A minibinder for the RelE endonuclease

The binder covers a mostly helical surface of RelE, the mRNA-degrading endonuclease of an actinomycete RelBE toxin-antitoxin system. On this surface, arginines lie beside a nonpolar stretch of proline, valine and leucine. All structures and binding outcomes here are computed predictions, not measurements.

Target sequence: MSQAYEVRLASPARRDLRSVPPRIVPAIVEFLYGELARNPKRVGKALERELEGYWSARRGPYRIIYRIDDDQLIVLVVNVDHRADVYRPR

Starting binder, 84 residues: MSRVEKVYKKQIEKSKEYYKKKGYPPSFPYGVAFFILKKGNKLIFAYTDDEKEYKEFVKRTDKYIEDGYELYSFDEWLDELDKQ

Backbone model:
């Protein structure tokens, strides 16, 4: 039986989401609670160096920055940024 | 007017105003409604970007509410998460 992770949205991610254009919001949200929740390691890639411990996935022009807690099966979404802004510290 | 219809119309107006304020062309269909429906741990996402679907969209959403789902607009969903 495939187990989905519980998705939680950190405060910065919730702020980011309020700025996403309304027509894009459904696709982002469905991705977060769908494919990202089901297989966070398949849909994204682990980041390195100053962002070690974080993961990045892409949905359209947006990048999703998140952490994975395999013990509790939680995906913590930290940022939802337009691709040009993803490399800025959060 | 039902709560679903009120929230739908408010979202359509907000979506159109967002794109008007950003200077997008008026010919693009900017009206979007997006709901999150929650019952326990179950989440259902309902959205439409076609105002001609209004009656079916409201009817489908009302059926979920009759089945015990809580209705959230996207802004209400984020507000709910902020309380936690």
């Amino acid at each position: 039986m495939s187990q989905a992770y519980e998705v939680r949205l950190a405060s910065p991610a919730r702020r980011d989401l309020r700025s996403v254009p309304p027509r894009i919001v459904p696709a982002i949200v469905e991705f977060l609670y769908g494919e990202l929740a089901r297989n966070p390691k398949r849909v994204g890639k682990a980041l390195e160096r100053e962002l070690e411990g974080y993961w990045s996935a892409r949905r359209g022009p947006y990048r999703i920055i998140y952490r994975i807690d395999d013990d509790q099966l939680i995906v913590l979404v930290v940022n939802v940024d337009h691709r040009a802004d993803v490399y800025r510290p959060r | 007017m039902s709560r679903v219809e009120k929230v739908y119309k408010k979202q359509i107006e907000k979506s159109k105003e967002y794109y008007k304020k950003k200077g997008y062309p008026p010919s693009f269909p900017y009206g979007v409604a997006f709901f999150i429906l929650k019952k326990g741990n179950k989440l259902i996402f309902a959205y439409t970007d076609d105002e001609k679907e209004y009656k079916e969209f409201v009817k489908r959403t009302d059926k979920y509410i009759e089945d015990g789902y809580e209705l959230y607009s996207f802004d209400e969903w984020l507000d709910e998460l902020d309380k936690q």

Initially, the binder's first helix and the following loop meet target P21, P22 and R23. Its two strands lie across target V25, P26, V29, E30 and Y33, and its third helix reaches target L9, R14, L17 and R18. Each candidate is built on and compared with the template, the best design so far. Mutations always refer to the binder.

F34->H/L43->V/F74->V/L81->K makes predicted binding much weaker. In the template, F34 on the first strand covers target V25, P26 and V29, L43 meets target Y33, and F74 and L81 line the third helix's contact face. The candidate has no reliable pose. Shrinking or polarizing four hydrophobic contacts is a plausible cause, though their effects cannot be separated.

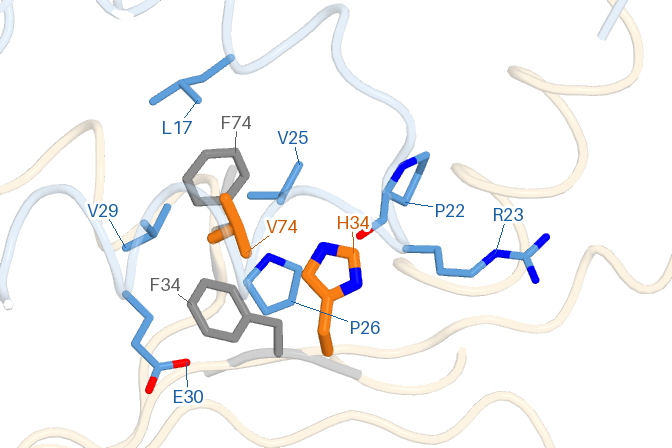
F34->H and F74->V near target L17, V25, P26 and V29, with old side chains gray, new ones orange and target residues blue. Throughout, dashed lines are the polar contacts of just the one model drawn; the text counts only contacts that most of the models share.

Scoring F45->I/W77->V/L81->E/D82->W suggests much poorer binding. On the second strand, F45 spans target V29, E30 and Y33, whereas isoleucine keeps only E30. V77 cannot make tryptophan's hydrogen bond to target Y33, and E81 loses the packing on target L9 and R14. W82 trades salt bridges with target R14 and R18 for contact with Y33. Any of these losses could contribute.

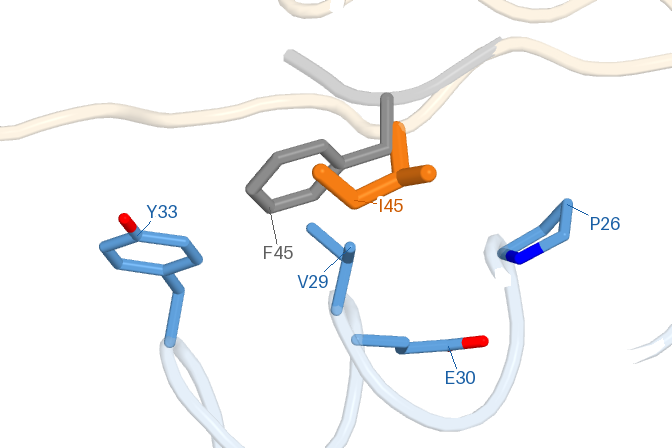
F45->I beside target V29, E30 and Y33.

D79->P is evaluated next, and the predicted effect on binding is unfavorable. The aspartate forms a salt bridge from the third helix to target R18, which proline only grazes. Binder W77 gains contact with target V29 but loses its hydrogen bond to Y33. Proline lacks both the charge and a backbone NH, so it may also distort the helix.

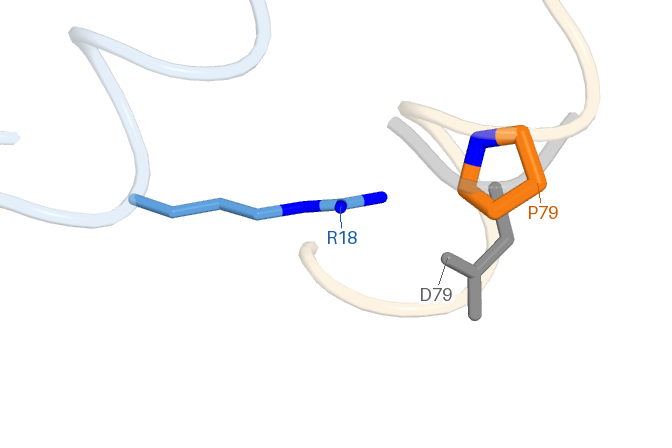
D79->P beside target R18.

F34->Y probably leaves the binder holding the target far less tightly. The ring keeps target V25 and P26 but exchanges V29 for P22. Binder L43 and F45 both lose target Y33, although binder D75 gains a salt bridge with target R18. The added hydroxyl seems to fit this nonpolar patch poorly, shifting how the strands sit.

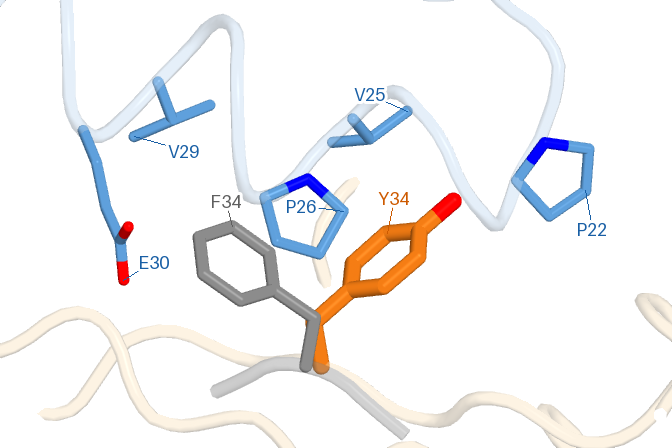
F34->Y among target P22, V25, P26 and V29.

F74->L makes predicted binding much stronger, and this candidate becomes the template. Phenylalanine touches target L17, V25 and V29, while leucine touches only V25, and neighboring binder D75 gains a salt bridge with target R18. A smaller hydrophobic side chain may let the third helix settle better. The bridge alone is a doubtful explanation, since it also appears with F34->Y.

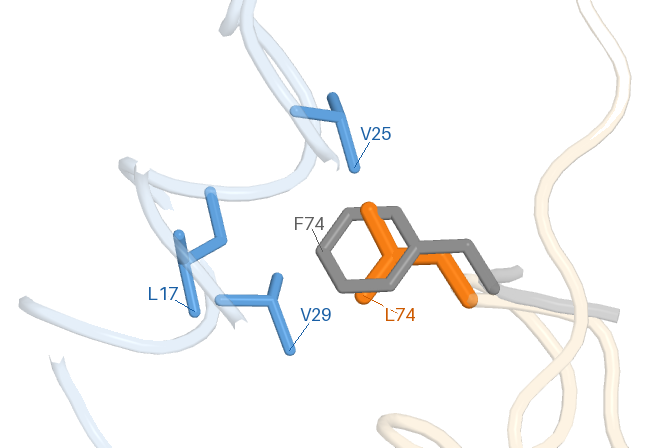
F74->L near target L17, V25 and V29.

Scoring V32->L/F45->L/L78->S/L81->M points to far poorer binding. In the template, loop residue V32 rests on target P22 and R23, and L78 lies against target R14, L17 and R18. No dependable pose emerges. Losing the F45 ring and putting a small polar serine at 78 may both strip away packing, but neither is tested alone.

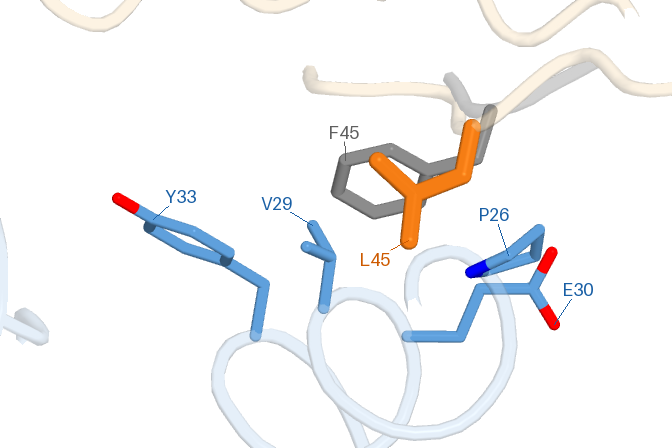
F45->L, laid onto the template's pose, near target V29, E30 and Y33.

For Y18->W, the predicted effect on binding is about neutral, and the template is unchanged. Both rings pack from the first helix onto target P21 and P22. Aromatic faces suit proline rings, and the larger one finds no new partner.

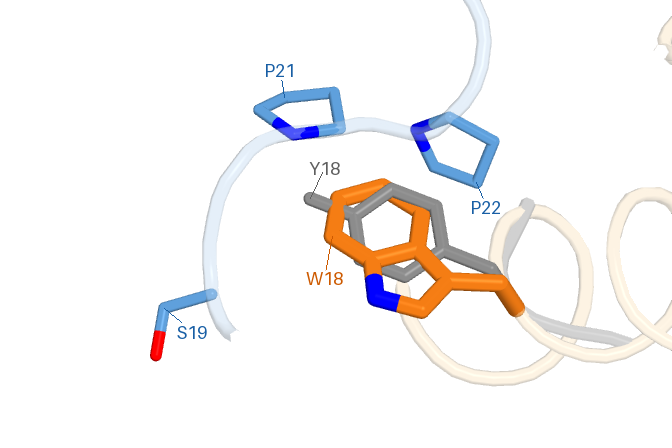
Y18->W beside target P21 and P22.

D75->T probably leaves the binder attached much less tightly. The salt bridge from the third helix to target R18 gives way to a glancing contact. Threonine is short and uncharged, so the lost charge pair is the likely cost in this template.

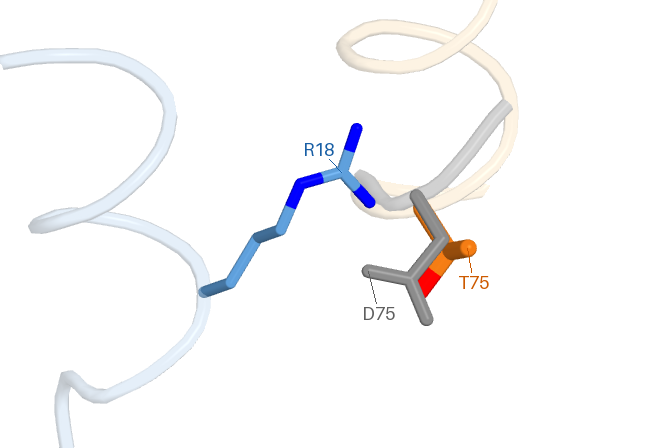
D75->T beside target R18.

K22->H/P29->Y/F45->L/L78->V makes modelled binding far weaker. Binder K22 has no lasting target contact, and P29 only brushes target R23, while F45 and L78 each pack on several target residues. The model cannot place the candidate with confidence. Trimming those two side chains is a reasonable suspect, as is replacing a proline that may shape the loop.

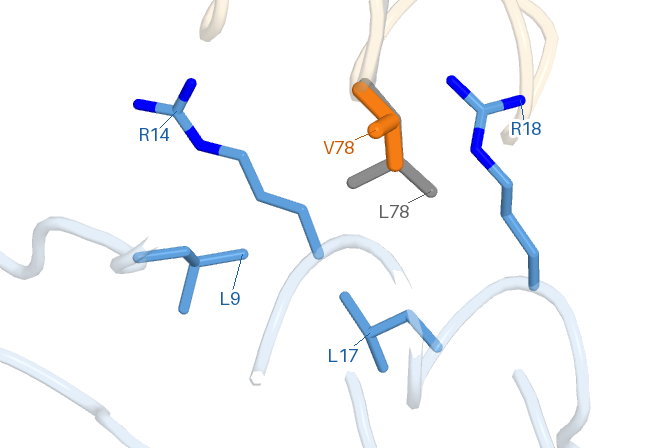
L78->V near target R14, L17 and R18.

Scoring Q11->E/Y18->W/Y30->S/D75->T suggests better binding, and all four mutations pass into the template. Position 11 in the first helix stays clear of the target, and W18 keeps target P21 and P22. S30 drops a faint loop contact with target R23, and T75 again gives up the bridge to target R18. The contacts do not explain the gain. Alone, Y18->W is neutral and D75->T is very costly in the predictions, so the result belongs to the combination.

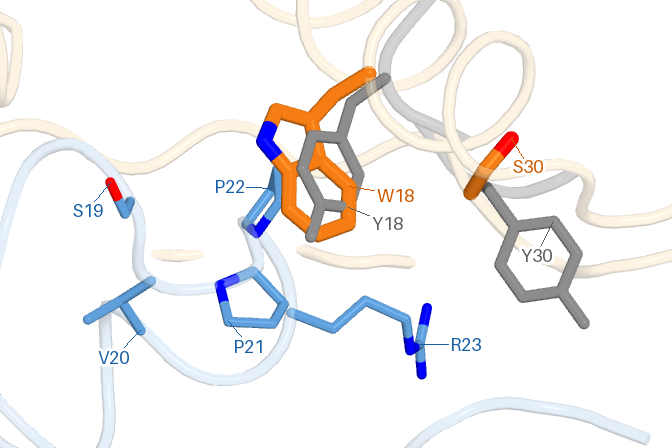
Y18->W and Y30->S near target P21, P22 and R23.

The computed call on Y19->R/F28->H/L43->F/L78->F is strongly unfavorable. In the template, Y19 packs on target P22 and R23 and hydrogen bonds to the R23 backbone, while F28 also leans on R23. The candidate finds no convincing pose. Arginine at 19 may repel target R23, and rings may crowd the leucine sites at 43 and 78.

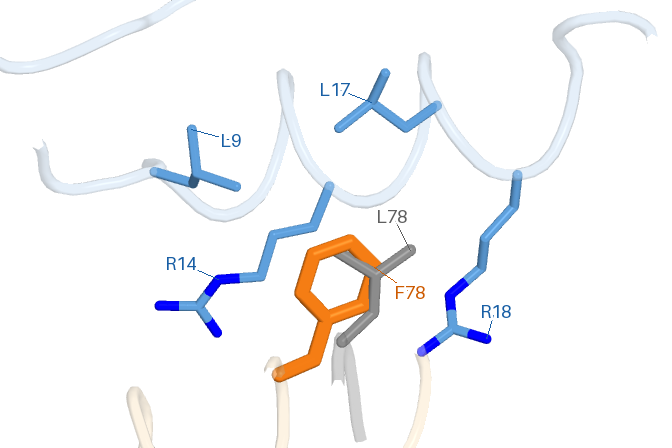
L78->F near target R14, L17 and R18.

I36->L/L74->D/L78->I/D82->I probably leaves the binder gripping far less tightly. Binder I36 only skims target V29, but the other three anchor the third helix, and the new pose is uncertain. The set puts a charge where leucine meets target V25 and removes the one that pairs with target R14 and R18, both chemically unpromising changes.

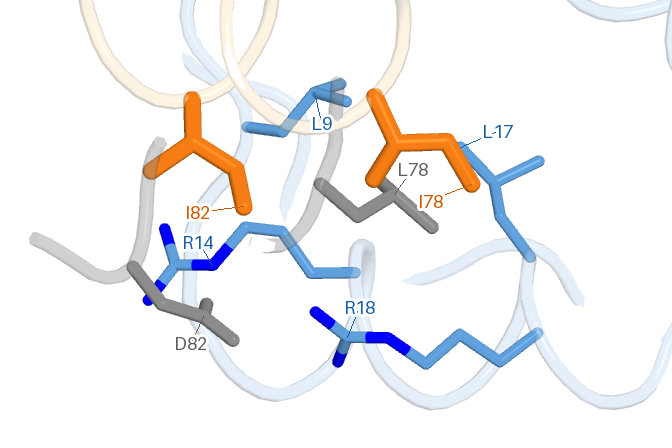
L78->I and D82->I near target R14, L17 and R18.

S15->Y/W18->F/F34->S/L43->Y makes predicted binding much weaker. Binder S15 and W18 sit against target P22 in the template, and the candidate yields no trustworthy pose. Tyrosine may be too bulky at 15 or 43, and serine at 34 could hardly cover the valines and proline beneath the old ring. Which matters most is unresolved.

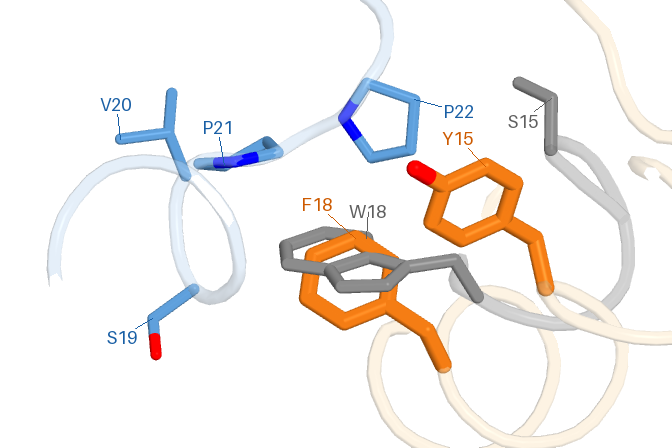
W18->F and S15->Y near target P21 and P22.

Scoring Y19->E/Y24->L/V32->L/D82->S suggests far poorer binding. Binder Y24 makes no consistent target contact, but Y19 and V32 both press on target P22 and R23. With no reliable pose, the explanation is tentative: glutamate lacks the packing ring at 19, and serine cannot replace the salt bridges of D82.

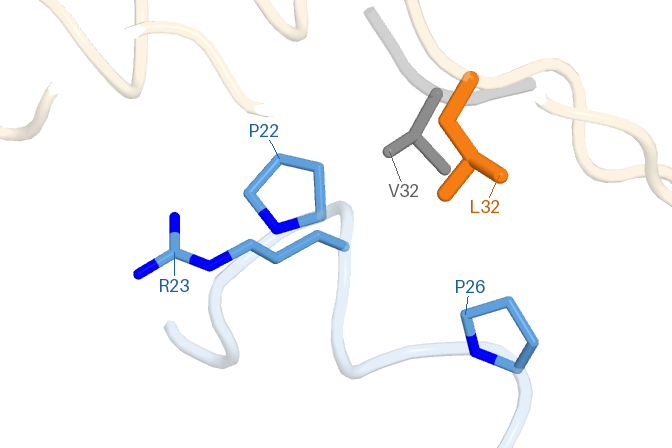
V32->L near target P22, R23 and P26.

Evaluating F34->V gives a strongly unfavorable binding prediction. Valine keeps target P26 but no longer reaches V25 or V29. Binder V32 picks up target P26, while binder L43 and W77 lose their packing and hydrogen bond, respectively, with target Y33. Taken with the tyrosine result, this suggests that position 34 needs both the reach and the nonpolar edge of phenylalanine.

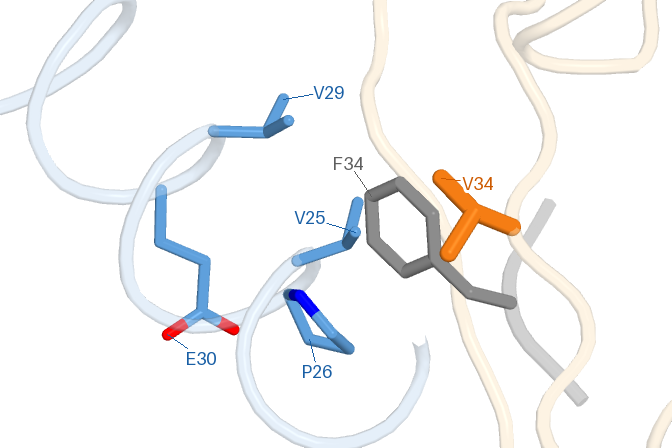
F34->V near target V25, P26 and V29.

Y19->W/F45->Y/W77->Q/L81->I probably leaves the binder bound much less tightly. In the template, W77 both packs on and hydrogen bonds to target Y33, which F45 also touches. The candidate cannot be placed reliably. Glutamine offers no ring to Y33, and the other mutations reshape established contacts, so the cost may be shared.

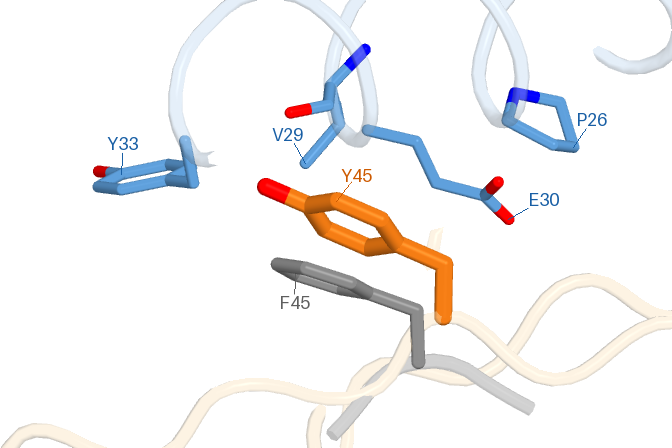
F45->Y, laid onto the template's pose, near target V29, E30 and Y33.

F45->W makes predicted binding weaker. Tryptophan retains target E30 and Y33 but loses V29, and binder D49 stops packing on target R23. The larger ring apparently fits the space between strand and target helix less well than phenylalanine.

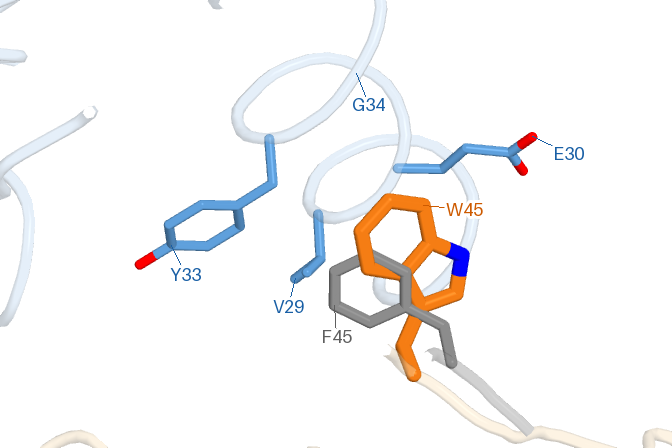
F45->W near target V29, E30 and Y33.

The best design overall carries Q11->E/Y18->W/Y30->S/F74->L/D75->T. It is predicted to bind far better than the start, and its interface is modelled with confidence.

Final sequence: MSRVEKVYKKEIEKSKEWYKKKGYPPSFPSGVAFFILKKGNKLIFAYTDDEKEYKEFVKRTDKYIEDGYELYSLTEWLDELDKQ

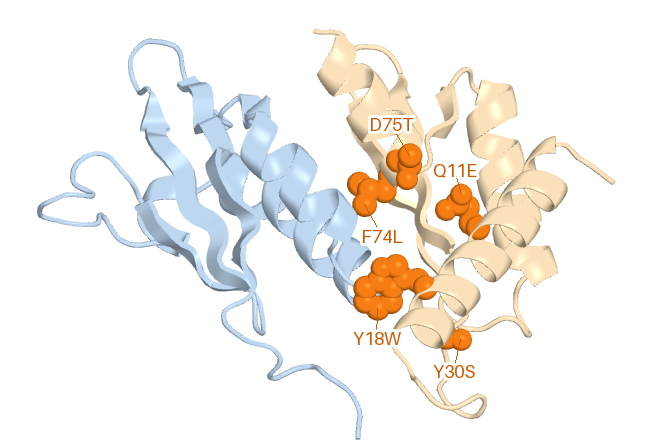
The final complex, with the target pale blue, the binder pale orange and side chains that differ from the start as orange spheres.

For this target, the predictions favor close-fitting hydrophobic side chains over target V25, P26, V29 and Y33. On the binder, that means phenylalanine at 34 rather than tyrosine or valine, phenylalanine at 45 rather than tryptophan, and leucine at 74 rather than phenylalanine. Target P21 and P22 accept either tyrosine or tryptophan at binder position 18. Binder Y19, V32, L43, W77, L78 and L81 supply further packing, with hydrogen bonds from Y19 and W77, although they are mutated only in groups and their individual importance is uncertain.

The target's arginines are met by aspartates in the favored design: binder D49 pairs with R23, D79 with R18, and D82 with R14 and R18. Binder D75 appears dispensable only alongside accompanying mutations. The predictions argue against proline at 79, against polar groups on the hydrophobic contact face, and against replacing several well-packed side chains at once.